Designing a minibinder for a SAV-6107-like HEPN domain

A proline flanked by two arginines is the most distinctive residue of this site, where a polar loop lies beside a group of helices. The target is a SAV-6107-like HEPN domain-containing protein from Micrococcales, possibly just one domain of it, and the binder is a 73-residue minibinder.

Target sequence: MTAAHLRRPPISVAVLDLLGRSHATLESACRSTDASERFRDAHLGALRAAAALVAARTTPSPRSRPRSVWQVLPVVAPELGEWAAFFAACSRQRSVMDRGGHISVRQADDLLRQAEMFLEIVQDQLGVPQTIALPQSITPVRSRVAGA

Starting binder: VDEWFKRTSLEEIERDFKGLENEPEIFRIWFDGLSKEVLKRIIEALKRLEKKEDSEAARVIRKFFEEKLKELE

This is the structural model for those sequences.
């Protein structure tokens, strides 16, 4: 009787924790009824997924300068460089939103979709299949015209 | 990371924290295992940043590092 198929080596608890937090944050974004909250949570979910991949592929040296996850991701995963650029741009857009800028429902929904795809890609590269799918449909954002 | 913080001025440390993500969990992957000396330098830089900019992100990050320092004391 054989063990048949050895599983891939275990991934650290810290990496798995970041992936779990990413998934939970994206579920929250799916349920949100506010575009700004959805955008923020979608971006945070993607950030946690990127952090998990970075943590799995590198250990900071004593001489390493701390850097944004979006600056490190292309180094440890060059194939994800366009993803890193996309989410870095979302960080700048979030700053505009914090200064009173507007985020449309479409922008929030689009970011959530991209973040979901990104988490799946990260999990695939780490060999950690997602056993619980994220919702395929998202809760519609409530449209309230308070004073247009 | 520990050696970088030892050699780097407080002003440059402030600048780097201003540009970093404001989620404490990311800092766990970069900043675990820092020496007491370095933790104190980071906390000082974040206090200076908080005073200059009234930054909630800097406050959250500072509290994370203060808890790390307390674990060593």
């Amino acid at each position: 009787m054989t063990a048949a198929h050895l599983r891939r080596p275990p991934i650290s608890v810290a990496v798995l924790d970041l992936l779990g937090r990413s998934h939970a944050t994206l579920e929250s974004a799916c349920r949100s009824t506010d575009a700004s909250e959805r955008f923020r949570d979608a971006h945070l979910g993607a950030l946690r997924a990127a952090a998990a991949l970075v943590a799995a592929r590198t250990t900071p040296s004593p001489r390493s300068r701390p850097r944004s996850v979006w600056q490190v991701l292309p180094v440890v995963a060059p194939e994800l460089g366009e993803w890193a650029a996309f989410f870095a741009a979302c960080s700048r857009q979030r700053s505009v939103m914090d200064r009173g800028g507007h985020i449309s429902v479409r922008q929030a929904d689009d970011l959530l979709r991209q973040a979901e795809m990104f988490l799946e890609i990260v999990q695939d590269q780490l060999g950690v299949p997602q056993t619980i799918a994220l919702p395929q449909s998202i809760t519609p954002v409530r449209s309230r015209v308070a004073g247009a | 990371v520990d050696e970088w913080f030892k050699r780097t001025s407080l002003e440059e440390i402030e600048r780097d924290f201003k540009g970093l993500e404001n989620e404490p969990e990311i800092f766990r992957i970069w900043f675990d295992g820092l020496s007491k000396e370095v933790l104190k330098r980071i906390i000082e830089a974040l206090k200076r940043l908080e005073k200059k900019e009234d930054s909630e992100a800097a406050r959250v990050i500072r509290k994370f590092f203060e808890e790390k320092l307390k674990e060593l004391e």

All structures and binding effects here are computed, and none is measured. Each step makes one or more swaps in the parent, the best design so far.

Step 1 is Glu21→Asp, in a binder loop, and the variant's predicted affinity is about unchanged. The swap shortens an acidic side chain, but neither version can be placed reliably on the target, so there are no contacts to compare. The starting design remains the parent.

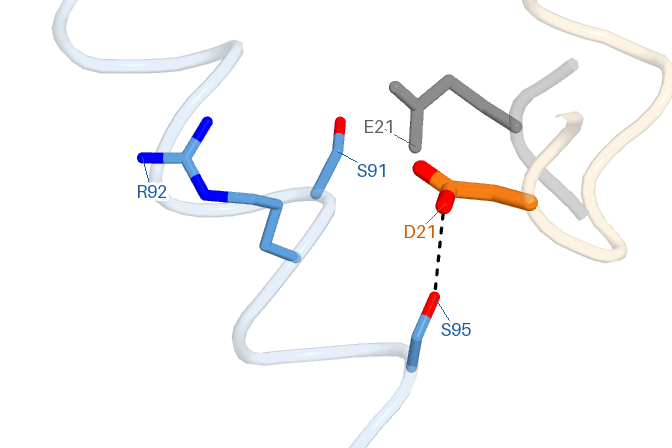
Glu21→Asp, with the old binder laid onto the new pose, the old side chain gray, the new one orange, and target Ser91, Arg92 and Ser95 blue. Throughout, dashed lines are the polar contacts of just the one model drawn; some don't hold up in repeat predictions, and the text doesn't count them.

Step 2 combines Val1→Phe, Asp16→Val and Ile26→Val, and the variant is predicted to bind better than the parent. A defined pose appears. At the binder's tip, Phe1 lies against target Pro60, Ser64, Arg65 and Pro66, with backbone hydrogen bonds to Ser61 and Pro62. Val16, in binder helix 2, meets target Arg65 and Pro66, while Val26 in helix 3 has no consistent partner. Nonpolar side chains plausibly suit the proline rings, though no single swap can be credited. All three are kept.

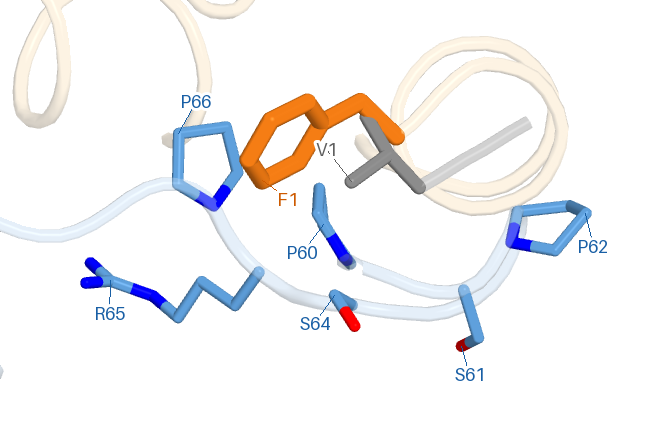
Val1→Phe with target Pro60, Ser61, Pro62, Ser64, Arg65 and Pro66.

In step 3, the Glu3→His form is predicted to grip about as tightly as the parent. This helix 1 position loses touch with target Arg63 but keeps its contact and backbone hydrogen bond with Pro62. That bond needs no particular side chain, which may explain the tolerance. Glu3 stays.

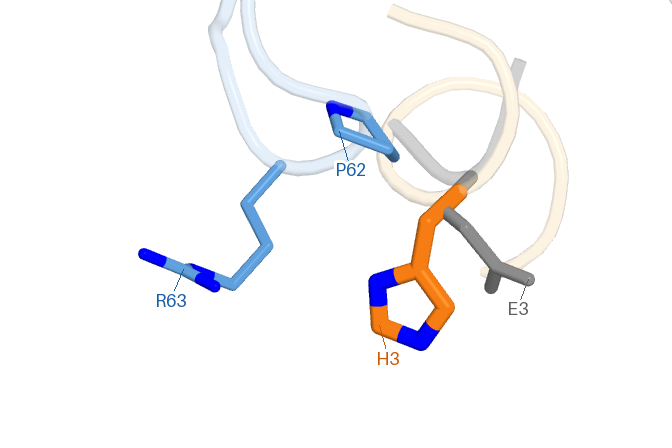
Glu3→His beside target Pro62 and Arg63.

The predicted effect of step 4, Asn22→His, is stronger binding. Like the asparagine, histidine in this binder loop rests against target Arg94 and hydrogen-bonds to Ser95, though a bond to the Ser91 backbone is lost. Binder Pro24, Glu25 and Ile29 gain contacts with target Leu44, Leu18 and Ala51, respectively, so the benefit may come from how helix 3 settles. His22 is kept.

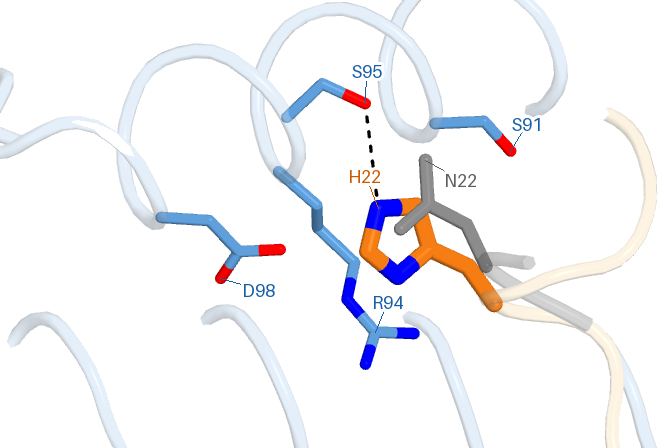
Asn22→His with target Ser91, Arg94, Ser95 and Asp98.

Step 5, Pro24→Val, yields a binder expected to grip more firmly. The proline touches target Leu44 and Leu47, whereas the valine makes no lasting contact, and binder Glu25 and Val26 pick up those leucines. Glu25 also stops resting against target Leu18 and Arg48, and binder Ile29 leaves target Ala51. Removing the rigid proline may let helix 3 reseat, but these mixed changes do not clearly explain the gain. Val24 is kept.

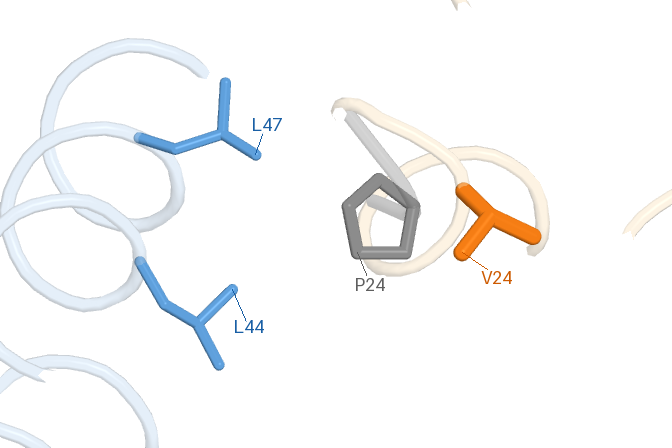
Pro24→Val near target Leu44 and Leu47.

Step 6 combines Phe1→Asp, Glu23→Met and Glu25→Gln, and predicted affinity falls sharply. The binder no longer has a reliable placement. In the parent, loop residue Glu23 touches target Leu47 and hydrogen-bonds to Ser68 and the Val69 backbone, a job methionine is poorly equipped for. The swaps also remove the Phe1 ring and the Glu25 charge that pairs with target Arg48. Any of these could matter, and all three are dropped.

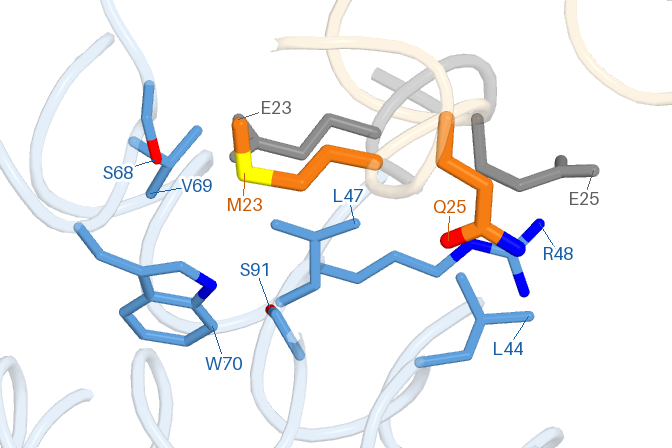
Glu23→Met and Glu25→Gln laid onto the parent's pose, near target Leu44, Leu47, Arg48, Ser68 and Val69.

Relative to the parent, step 7's Leu20→Met is predicted to bind better. From helix 2, leucine reaches only target Ser68, while the longer, more flexible methionine also lies along Arg67, suggesting a closer fit to the loop. Elsewhere, binder Glu21 gains a hydrogen bond to target Ser95, binder Trp30 meets target Ala51 and Ala55, and binder Arg28 is no longer near the like charge of target Arg21. Met20 is kept.

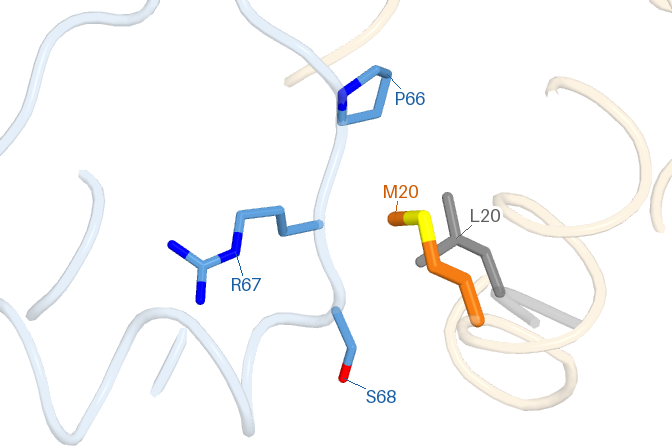
Leu20→Met beside target Pro66, Arg67 and Ser68.

In step 8, the Glu25→Gln form is predicted to grip less tightly. Glutamate lies against target Leu44 and forms a salt bridge with Arg48, and glutamine holds neither contact. Since the two are nearly the same size, the negative charge is probably what counts. Glu25 stays.

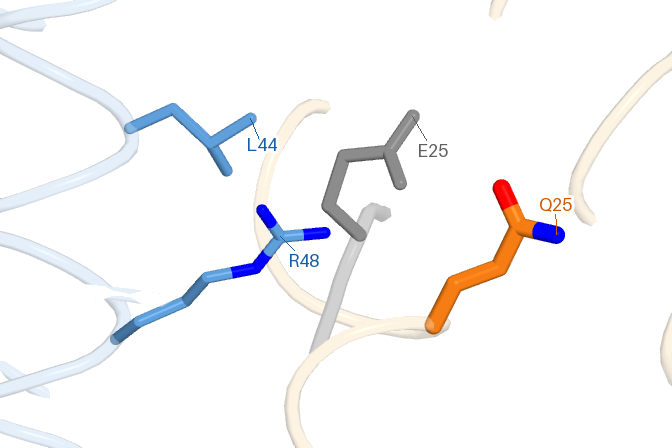
Glu25→Gln with target Leu44 and Arg48.

Step 9 makes Glu3→Arg, Glu21→Pro and Glu23→Lys, and the expected effect is much weaker binding. No dependable pose remains. In the parent, Glu3 pairs with target Arg63, Glu21 hydrogen-bonds to target Ser95, and Glu23 bonds to target Ser68 and Val69. Positive charges may be repelled by this arginine-rich surface, and proline may distort the binder loop, but the effects cannot be separated. None is kept.

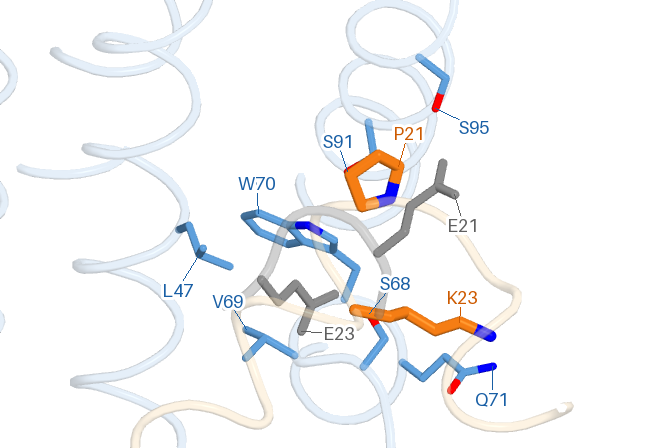
Glu23→Lys and Glu21→Pro laid onto the parent's pose, near target Leu47, Ser68, Val69, Ser91 and Ser95.

Step 10, Val26→Ile, yields a binder expected to grip less firmly. Valine sits against target Leu47, Arg48 and Ala51. Isoleucine, the starting residue here, keeps Ala51 but trades the others for Val69. Binder Met20 gains target Pro66, but binder Trp30 loses target Ala55, and binder Arg28 again nears target Arg21. One extra carbon seems enough to disturb the seating of helix 3. Val26 stays.

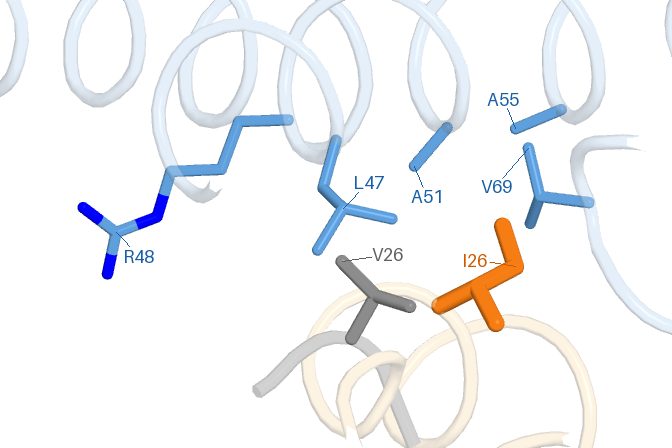
Val26→Ile among target Leu47, Arg48, Ala51, Ala55 and Val69.

In step 11, the Asp2→Glu variant's predicted affinity is roughly maintained. Either residue in helix 1 makes a backbone hydrogen bond to target Pro62, so the length of the acid appears unimportant. The parent is unchanged.

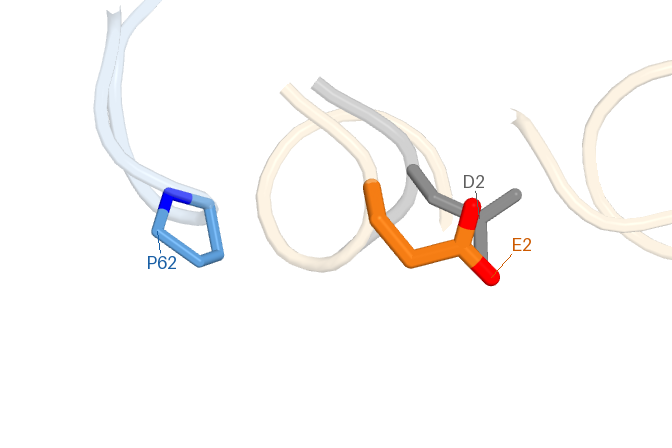
Asp2→Glu beside target Pro62.

In step 12, Val16→Leu is predicted to bind far worse than the parent. Valine touches both target Arg65 and Pro66, and leucine only Pro66. Farther off, binder His22 loses its contact and hydrogen bond with target Ser91, and binder Val26 loses target Arg48. The longer side chain may act as a wedge that loosens distant parts of the interface. Val16 stays.

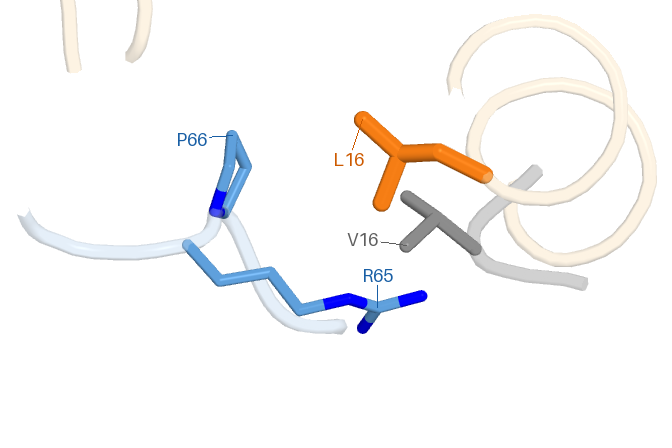
Val16→Leu with target Arg65 and Pro66.

In step 13, the form carrying Asp2→Glu and Trp30→Phe is predicted to grip more tightly. Phe30 covers the same nonpolar target patch as tryptophan, made of Ala51, Val54, Ala55 and Val69, while binder Glu2 only grazes target Pro62. Binder Met20 gains target Pro66, although His22 loses its bond to target Ser91 and Glu21 nears the like charge of target Asp98. Asp2→Glu alone makes little difference, so the smaller, wholly nonpolar ring probably supplies the gain. Both swaps are kept.

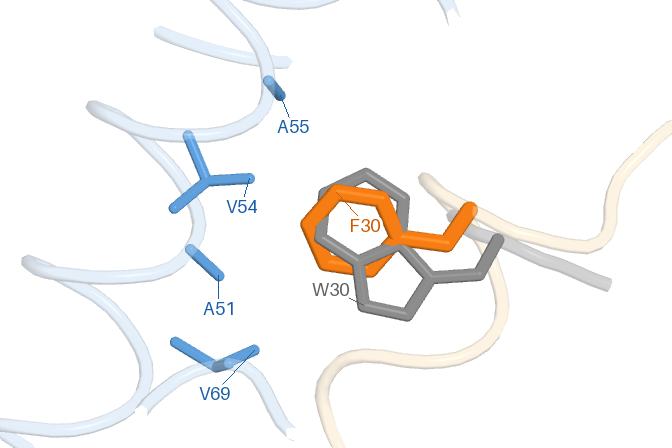
Trp30→Phe with target Ala51, Val54, Ala55 and Val69.

Step 14 pairs Glu2→Lys with Phe5→Ile, and predicted binding gets much weaker. Lys2 touches target Pro62 and makes a backbone hydrogen bond with it, but Ile5 cannot hold the phenylalanine's contact with target Pro66. Binder Val26 also loses target Arg48, and binder Ile29 loses target Ala14 and Ala55. The missing ring is a plausible cause, though the charge reversal may contribute. Neither swap is kept.

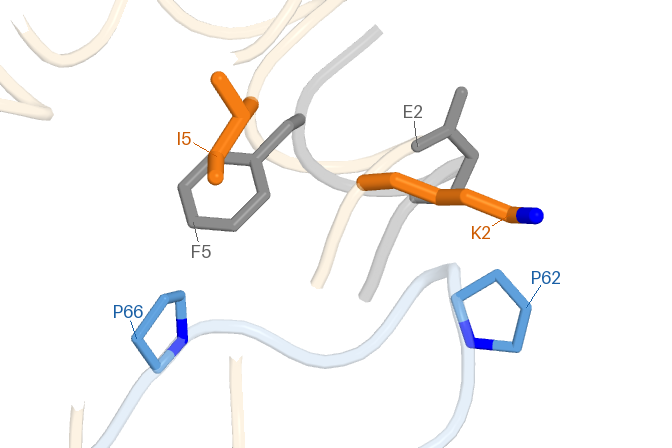
Glu2→Lys and Phe5→Ile near target Pro62 and Pro66.

Step 15, Phe5→Asp, yields a binder expected to grip far less firmly. Contact with target Pro66 from this position disappears and the pose shifts. Binder Phe1 leaves target Pro60, Ser61 and Ser64, and new bonds from binder Glu2 to target Arg65 and from binder Trp4 to target Arg63 do not compensate. Aromatic rings stack well on proline, so Phe5 probably anchors helix 1 in a way a small acid cannot. Phe5 stays.

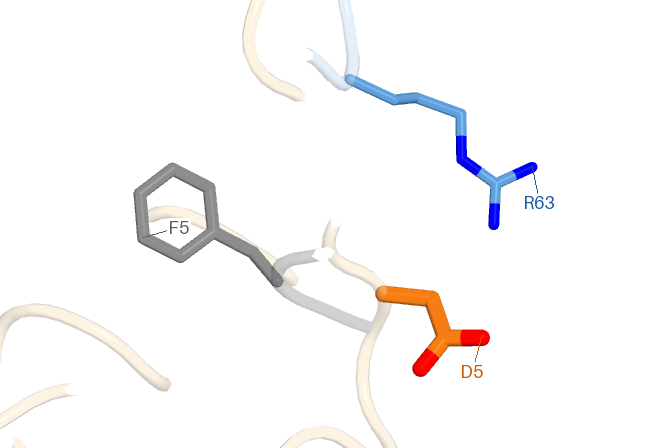
Phe5→Asp, with the old binder laid onto the new pose and target Arg63 drawn.

Step 16 combines Glu3→Met and Phe31→Leu, and predicted affinity drops steeply. Met3 keeps the contacts with target Pro62 and Arg63, but Leu31, just past helix 3, loses the phenylalanine's contact with target Pro66. Binder His22 leaves target Ser91 and trades its hydrogen bonding with Ser95 for Asp98, while binder Phe30 gains target Pro60. The lost ring may again be responsible, although the lost negative charge cannot be excluded. Both swaps are dropped.

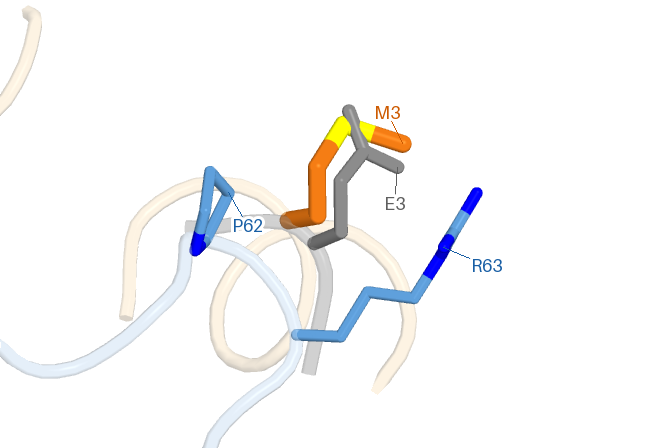
Glu3→Met beside target Pro62 and Arg63.

The best design comes from step 13 and is predicted to bind far better than the start, with a confidently modelled interface. It carries Val1→Phe, Asp2→Glu, Asp16→Val, Leu20→Met, Asn22→His, Pro24→Val, Ile26→Val and Trp30→Phe.

Final binder: FEEWFKRTSLEEIERVFKGMEHEVEVFRIFFDGLSKEVLKRIIEALKRLEKKEDSEAARVIRKFFEEKLKELE

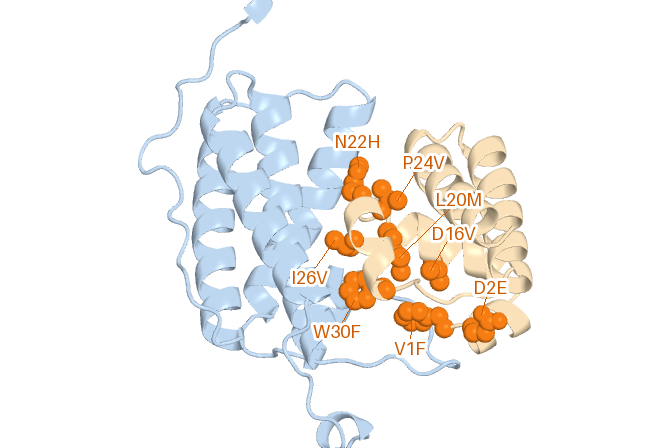
The final complex, with the target pale blue, the binder pale orange, and side chains that differ from the start as orange spheres.

The predictions favor a binder that surrounds target Pro66 with aromatic and other nonpolar side chains, here Phe1, Trp4, Phe5, Val16, Met20 and Phe31, while its first residues make backbone hydrogen bonds to target Ser61 and Pro62. Against the target's helices, they favor a compact valine at binder position 26, phenylalanine at 30, and an acid at 25 to pair with target Arg48, with valine preferred to proline at 24. The binder loop supplies polar contacts, from His22 to target Ser95 and from Glu23 to target Ser68 and Val69.

The predictions disfavor extra bulk at binder positions 16 and 26, loss of the charge at 25, and loss of the ring at 5. On the weaker evidence of combined swaps, they also argue against removing the rings at 1 and 31, replacing Glu23, or bringing positive charge toward this arginine-rich site.